Student: The target is an Asp23/Gls24 family envelope stress response protein from Bacillota, possibly just one domain of it.

Target sequence: MVLKTSGDLGEVTISNNVISEIAGAVATKCYGVVGMASRNKKDGIVNLLKPDSMTKGISITVEEGGVIVEIHLIVEYGININTICKSIVNRVRYTIENTVGIKVNRINVRVEGVRVD

Starting binder: PGPEEIEELIEEALDILQKVYKKNNLTLTIDFNEDEEEYRKSIYKLLKKAEEEIPKDSEEARKAVKKVLEALESQ

Folding the sequences together gives this model.
């Protein structure tokens, strides 16, 4: 799925994978984030994704006027979850909008688990 | 209770639930939404599920969860 923008030279096509890679790179650098996550539908086990597969924890939905980004991650134990999620949302939105030049209409974060030591 | 008080109650309940879920090998999943109304709906659903999942003798956790549920239901 792609989003188009118009400019002097015509339309620019942006792939969902580019948006997902940016979202994953930004989210994993936020304080308190262990990494991106996916949940196995058959057994419900949450897997911490390796860096080369981070986009599996990110879903992009294209709608009129922008995109919706859904981020699945694991966070550190004992972290203020509301504060961390707000920080992730702000940084991901800022980076995507300023790097890609598209509007982000909404960012949803699913904390799939809290890492225990 | 006001919006800031409800947020503090939610965070307190989540802090306590992290400990209880860890102790009982349960996974705590939280759906954060930028829309405050949608976030509160997801928290309500999570806490109702927690009442079923946590041990019956988890008095501190049950009290914290109940405080949030009552605050949300009074909205």
């Amino acid at each position: 799925m792609v989003l188009k923008t118009s400019g002097d030279l015509g339309e620019v096509t942006i792939s969902n994978n580019v948006i997902s890679e940016i979202a994953g790179a930004v989210a994993t650098k936020c304080y308190g984030v262990v990494g991106m996550a996916s949940r196995n539908k058959k057994d419900g086990i949450v897997n911490l994704l390796k860096p080369d597969s981070m986009t599996k924890g990110i879903s992009i939905t294209v709608e009129e006027g922008g995109v919706i980004v859904e981020i699945h991650l694991i966070v550190e134990y004992g972290i203020n979850i509301n504060t961390i999620c707000k920080s992730i949302v702000n940084r991901v939105r800022y980076t995507i909008e300023n790097t890609v030049g598209i509007k982000v209409n909404r960012i949803n974060v699913r904390v799939e688990g809290v890492r225990v030591d | 209770p006001g919006p800031e008080e409800i947020e503090e109650l939610i965070e307190e309940a989540l802090d306590i639930l992290q400990k209880v879920y860890k102790k009982n090998n349960l996974t705590l999943t939280i759906d954060f939404n930028e829309d405050e109304e949608e976030y509160r709906k997801s928290i309500y659903k999570l806490l109702k599920k927690a009442e079923e999942e946590i041990p019956k003798d988890s008095e501190e956790a049950r009290k914290a969860v109940k405080k949030v549920l009552e605050a949300l239901e009074s909205q």

Where does the binder sit?

Tutor: It pairs a strand with the target's strand around V109 and V111, and also meets the helix carrying I81 to R93 and the loops around Y77 and V114. Every structure and binding effect here is computed, so however believable, none is a measurement.

Student: The first candidate changes the binder's E to F at position 7 and E to M at position 34. What do those glutamates touch?

Tutor: On the target, E7 hydrogen-bonds to N82 and pairs with K86, while E34 meets V89, R93 and the I107 backbone. Predicted binding is about unchanged, so the starting design remains the current lead. F7 finds no stable partner, but M34 lies against the target's K86 and V89, perhaps offsetting the lost salt bridges.

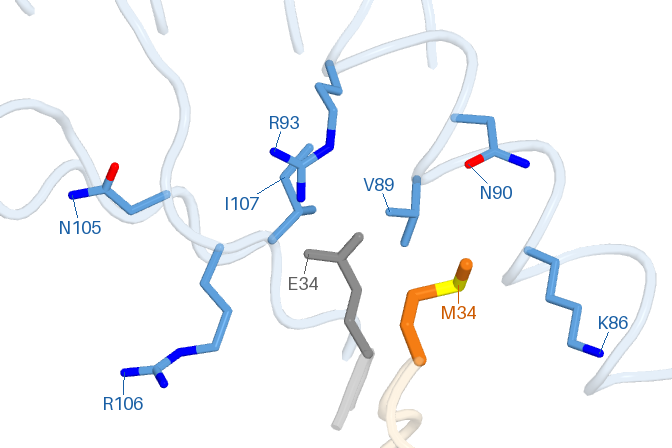
E to M at position 34 near K86, V89 and R93, with the old side chain gray, the new one orange and target residues blue. Throughout, dashed lines are the polar contacts of just the one model drawn; the discussion ignores those that don't recur across predictions.

Student: What about K to Y at position 19 and K to L at position 22?

Tutor: These helix lysines rest on the target's Y77 and V116, respectively. The pair is predicted to improve binding and becomes the current lead. Both new residues touch Y77, and L22 also covers V116. Less polar side chains probably suit this hydrophobic patch.

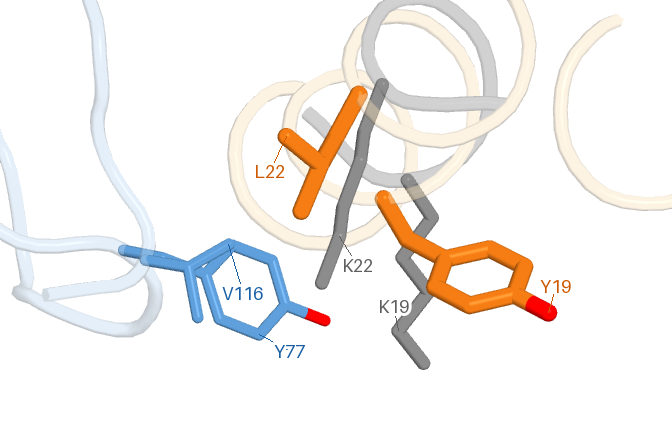
K to Y at position 19 and K to L at position 22, beside Y77 and V116.

Student: And E to D at position 11 with F to L at position 32?

Tutor: E11 meets the target's N80 and N82. F32, on the binder's strand, nestles among C85, K86, V89 and V109. This candidate ranks lower. D11 hydrogen-bonds to both asparagines, but L32 no longer reaches K86 or V89, suggesting that leucine underfills the pocket.

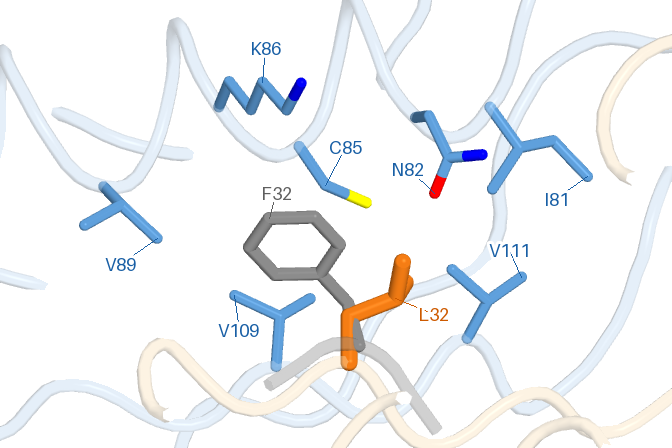
F to L at position 32, among C85, K86, V89 and V109.

Student: Suppose we change Q to E at position 18 and T to A at position 29?

Tutor: Q18 contacts the target's Y77 and I81 and the backbone of G78 and I79, while T29 meets R39 and R110. The substitutions are expected to hurt. E18 loses I81 and the I79 hydrogen bond, plausibly because carboxylate cannot donate one, and A29 only grazes the target.

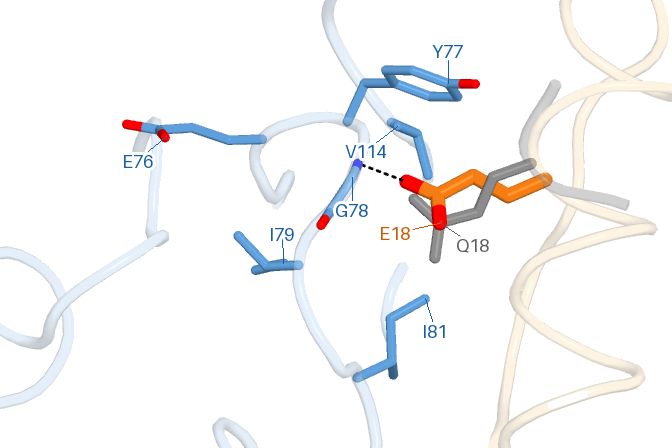
Q to E at position 18, near Y77, G78 and I79.

Student: What happens with F to L at position 32 and E to R at position 34?

Tutor: F32 fills its pocket, and E34 pairs with the target's R93. Predicted binding is far weaker, and no reliable bound arrangement emerges. Repulsion from R93 could compound the smaller side chain, though that is conjecture.

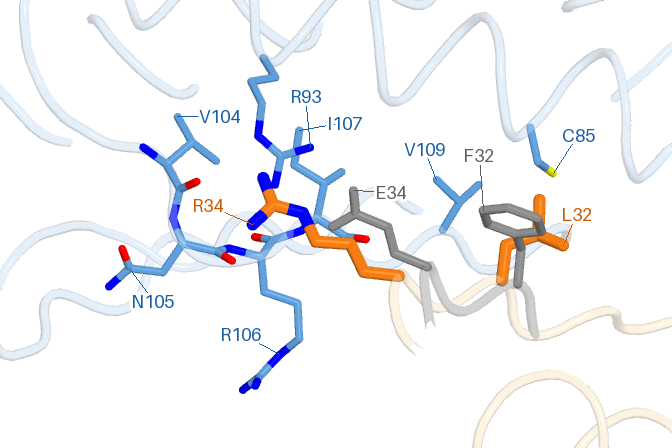
F to L at position 32 and E to R at position 34, overlaid on the earlier pose near C85, R93 and V109.

Student: How about T to R at position 29 and N to S at position 33?

Tutor: T29 hydrogen-bonds to the target's R39 and leans on R110, while N33 just brushes N108. This is predicted to stabilize the complex, giving a new current lead. R29 forms a salt bridge with the target's E112, which may outweigh the like charge of nearby R39. S33 remains marginal.

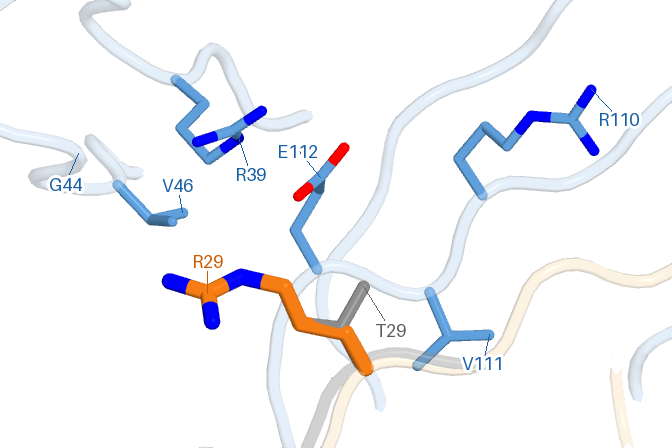
T to R at position 29, near R39 and E112.

Student: Then E to K at position 34, with Y to R at position 39?

Tutor: E34 still pairs with the target's R93, and the binder's Y39, on its second helix, skims N82. The candidate ranks far lower, and its placement is uncertain. Positive charge near R93 is again a suspect, but either substitution could contribute.

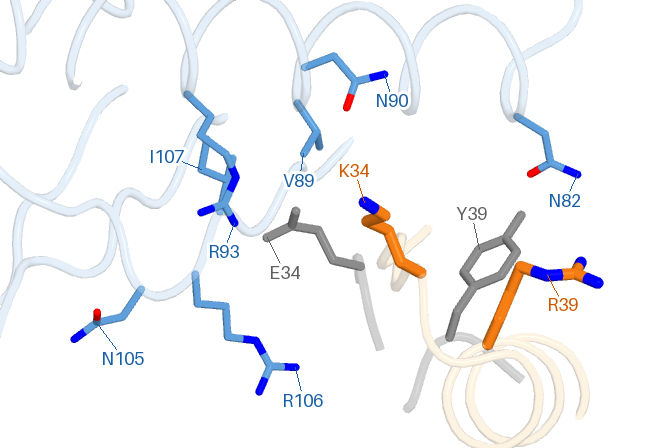
E to K at position 34 and Y to R at position 39, near N82 and R93.

Student: What of L to Q at position 28 and E to N at position 34?

Tutor: The binder's loop residue L28 rests on V114, while E34 meets V89, R93 and I107. These substitutions are predicted to impair binding greatly. Q28 makes only glancing contact, and N34 keeps V89 and I107 without the salt bridge. Both losses may matter.

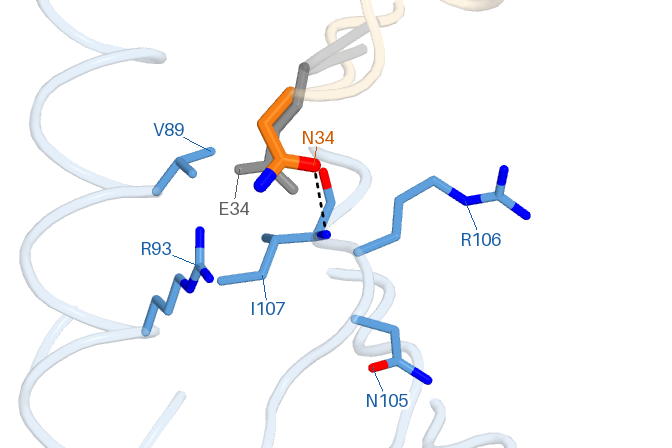
E to N at position 34, near V89, R93 and I107.

Student: And L to S at position 28 with F to Y at position 32?

Tutor: L28 covers the target's V114, and F32 occupies the pocket by C85. Predicted binding is much weaker. Y32 retains the pocket contacts, whereas S28 leaves V114 and the binder's I30 loses its packing on I81. That points toward the missing leucine.

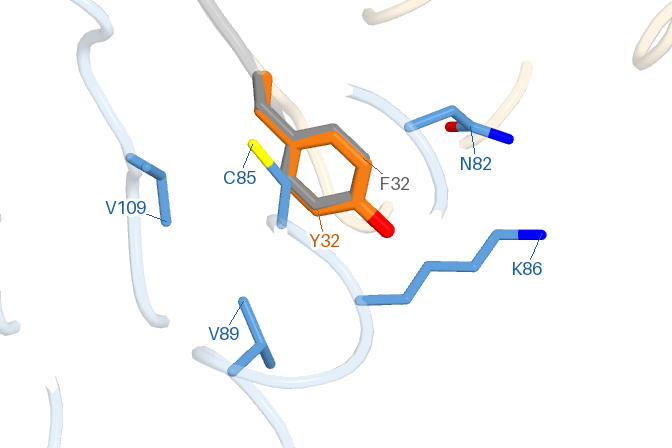
F to Y at position 32, among C85, K86, V89 and V109.

Student: How do Q to N at position 18 and S to L at position 33 fare?

Tutor: Q18 reaches into the target's Y77 loop, while S33 hardly meets N108. The pair ranks lower. L33 now lies against N108, but N18 keeps only Y77, probably being too short for the backbone hydrogen bonds.

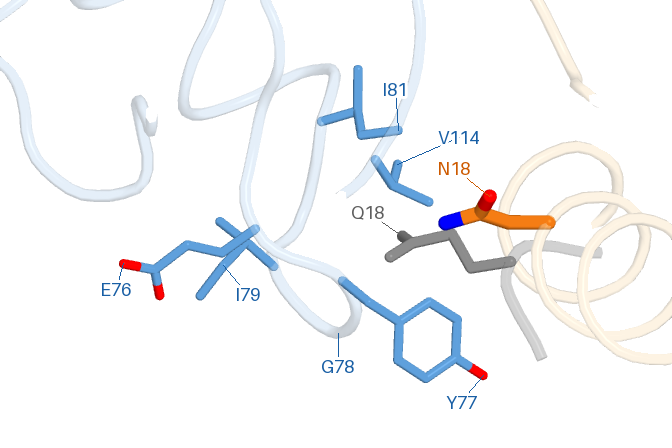
Q to N at position 18, near Y77, G78 and I79.

Student: What about E to D at position 7 and F to Y at position 32?

Tutor: E7 engages the target's N82 and K86, and F32 sits between its helix and strand. The ranking hardly moves, and the current lead stays. D7 has no lasting contact, while Y32 preserves the packing. The pocket appears to accept either ring, strengthening the earlier case for L28.

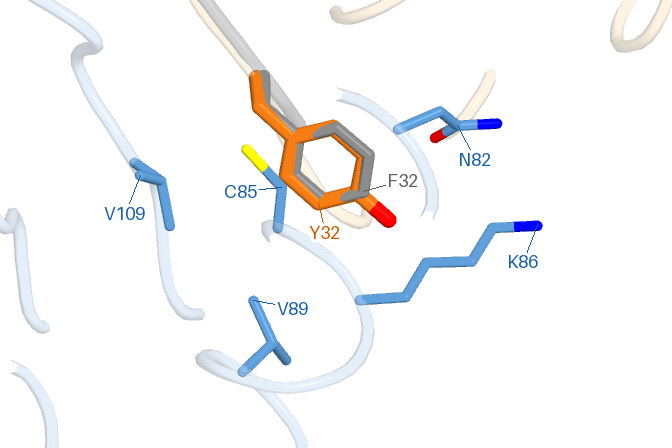
F to Y at position 32, beside C85, V89 and V109.

Student: Next, E to V at position 11 and Y to H at position 39?

Tutor: E11 hydrogen-bonds to the target's N80 and N82, and Y39 grazes N82. This is expected to hurt. H39 is similarly peripheral, while V11 merely touches N80, so the lost hydrogen bonds are the likelier cause.

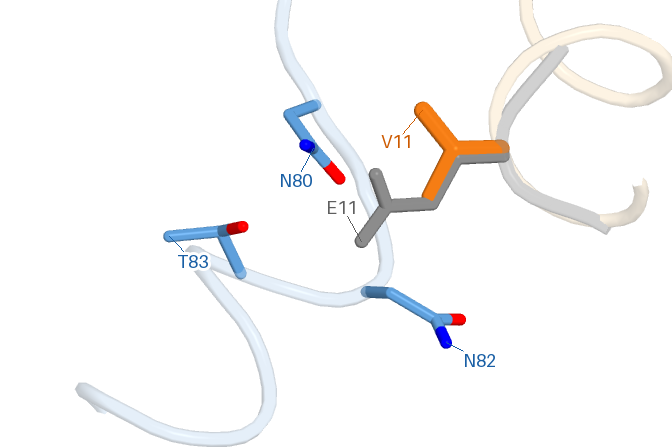
E to V at position 11, near N80 and N82.

Student: And E to D at both positions 11 and 34?

Tutor: E11 holds the two target asparagines, and E34 contacts V89, R93 and I107. Predicted binding is stronger, making this the current lead. D11 keeps its hydrogen bonds. D34 retains the salt bridge, adds packing on R106 and I107, and pairs backbone to backbone with I107. The shorter acid may seat the loop more snugly, though neither substitution is tested alone.

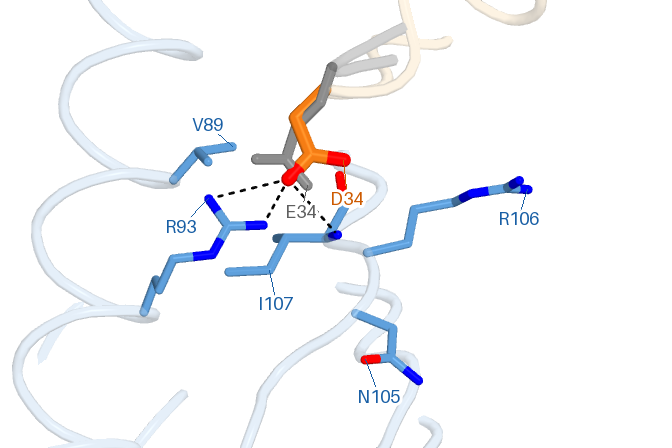
E to D at position 34, near R93, R106 and I107.

Student: What follows from R to E at position 29 and D to G at position 34?

Tutor: R29 pairs with the target's E112, and D34 with R93. The change is predicted to destabilize the complex severely. E29 pairs with R39 instead but faces E112's like charge, and G34 keeps only its backbone bond to I107. Losing that side chain may loosen the neighboring strand, since F32 also slips off V109.

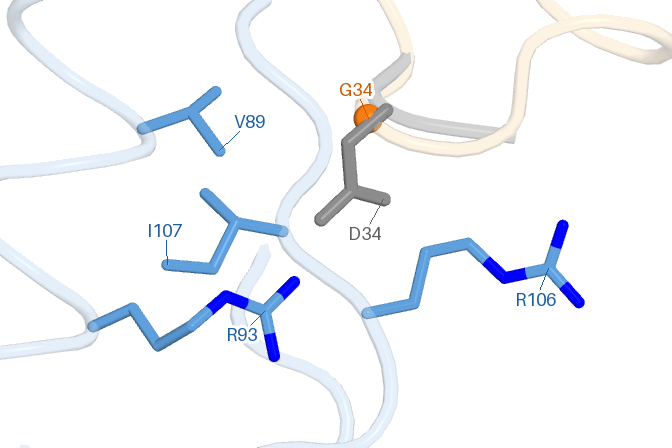
D to G at position 34, near V89, R93 and I107.

Student: How about Y to R at position 19 and F to R at position 32?

Tutor: Y19 now only brushes the target's Y77, while F32 fills its pocket. The candidate ranks lower. R19 lies against Y77, but R32 loses V89 and V109 packing and brings positive charge near K86, probably a poor match for this largely nonpolar pocket.

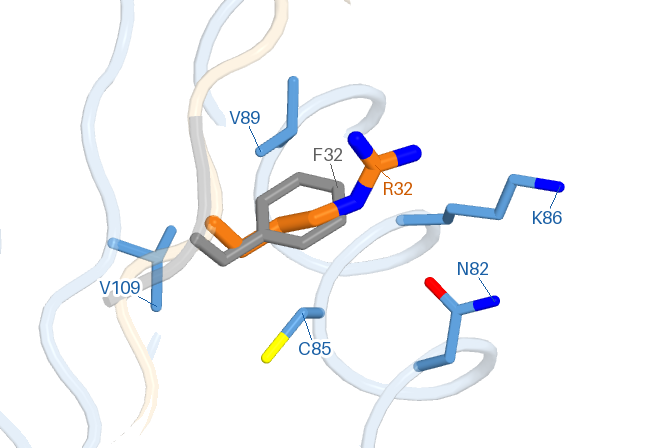
F to R at position 32, near K86, V89 and V109.

Student: And E to L at position 7 with D to N at position 34?

Tutor: E7 pairs with the target's K86, and D34 meets V89, R93, R106 and I107. The substitutions are predicted to impair binding. L7 scarcely reaches the target, and N34 retains only V89. Position 7 seemed tolerant earlier, so the losses at 34 are more suspect.

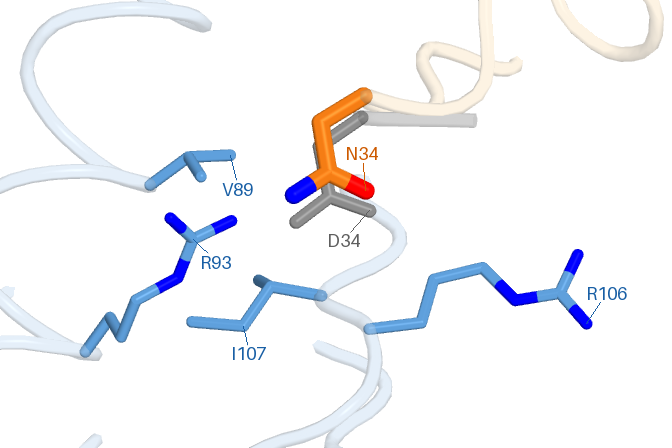
D to N at position 34, near V89, R93 and I107.

Student: What about R to H at position 29 and I to E at position 30?

Tutor: R29 bridges to the target's E112, while I30 lies on I81 and V111. This candidate ranks much lower. H29 hydrogen-bonds to R39 and E112 without a salt bridge. E30 keeps isoleucine's contacts, but placing charge against those hydrophobic residues is probably costly.

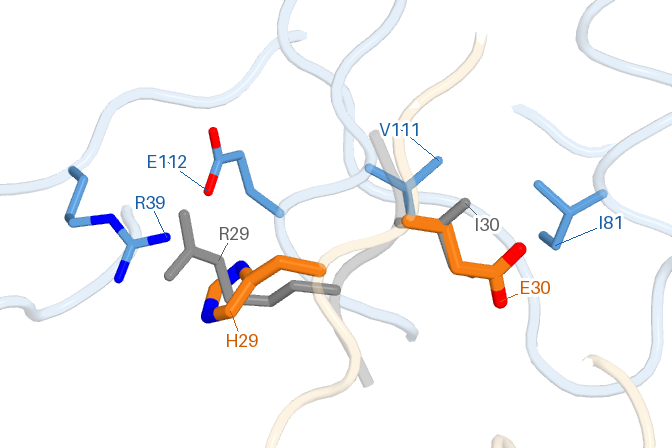
R to H at position 29 and I to E at position 30, near R39, I81, V111 and E112.

Student: And D to P at position 11 with T to Y at position 27?

Tutor: D11 hydrogen-bonds to the target's N80 and N82, while T27 skims E112 and G113. The pair is expected to hurt considerably. Y27 finds no consistent partner. P11 touches N82 without those hydrogen bonds, and proline may also distort the binder's helix.

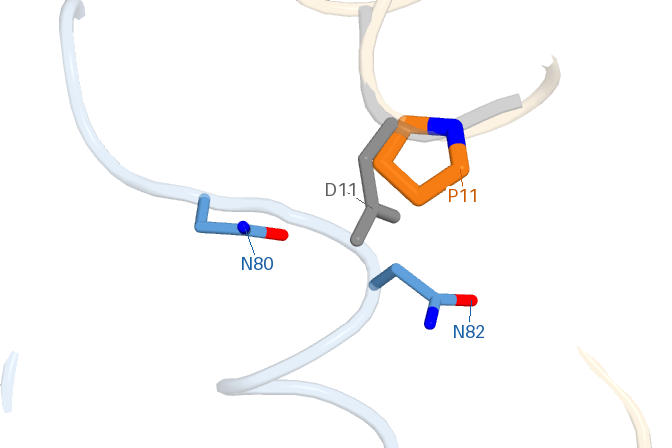
D to P at position 11, near N80 and N82.

Student: Which design comes out best overall?

Tutor: The current lead, carrying D11, Y19, L22, R29, S33 and D34. It ranks far above the start, with a confidently predicted interface.

Final binder: PGPEEIEELIDEALDILQYVYLKNNLTLRIDFSDDEEEYRKSIYKLLKKAEEEIPKDSEEARKAVKKVLEALESQ

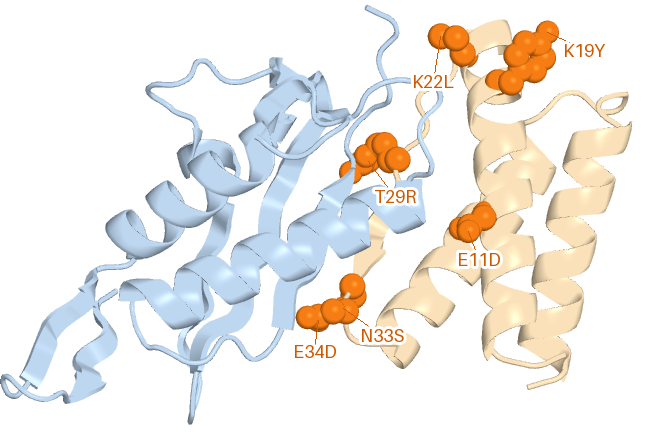
The final complex, with the target pale blue, the binder pale orange and side chains that differ from the start as orange spheres.

Student: So what does this target want from a binder?

Tutor: The predictions favor a strand paired with the target's V109 and V111, with hydrophobic I30 against I81 and an aromatic residue at 32 in the C85 pocket. Leucines at binder positions 22 and 28 cover the target's V116 and V114. Around that core, they favor Q18 for the G78 and I79 backbone, an acid at 11 for N80 and N82, R29 for E112, and D34 for R93, although methionine at 34 seems tolerated. Position 7 looks forgiving.

Since the substitutions come in pairs, individual roles remain inferences. Still, the predictions argue against positive charge or glycine at 34, charge at 30 or 32, polar residues at 28, a shorter or acidic residue at 18, and valine or proline at 11.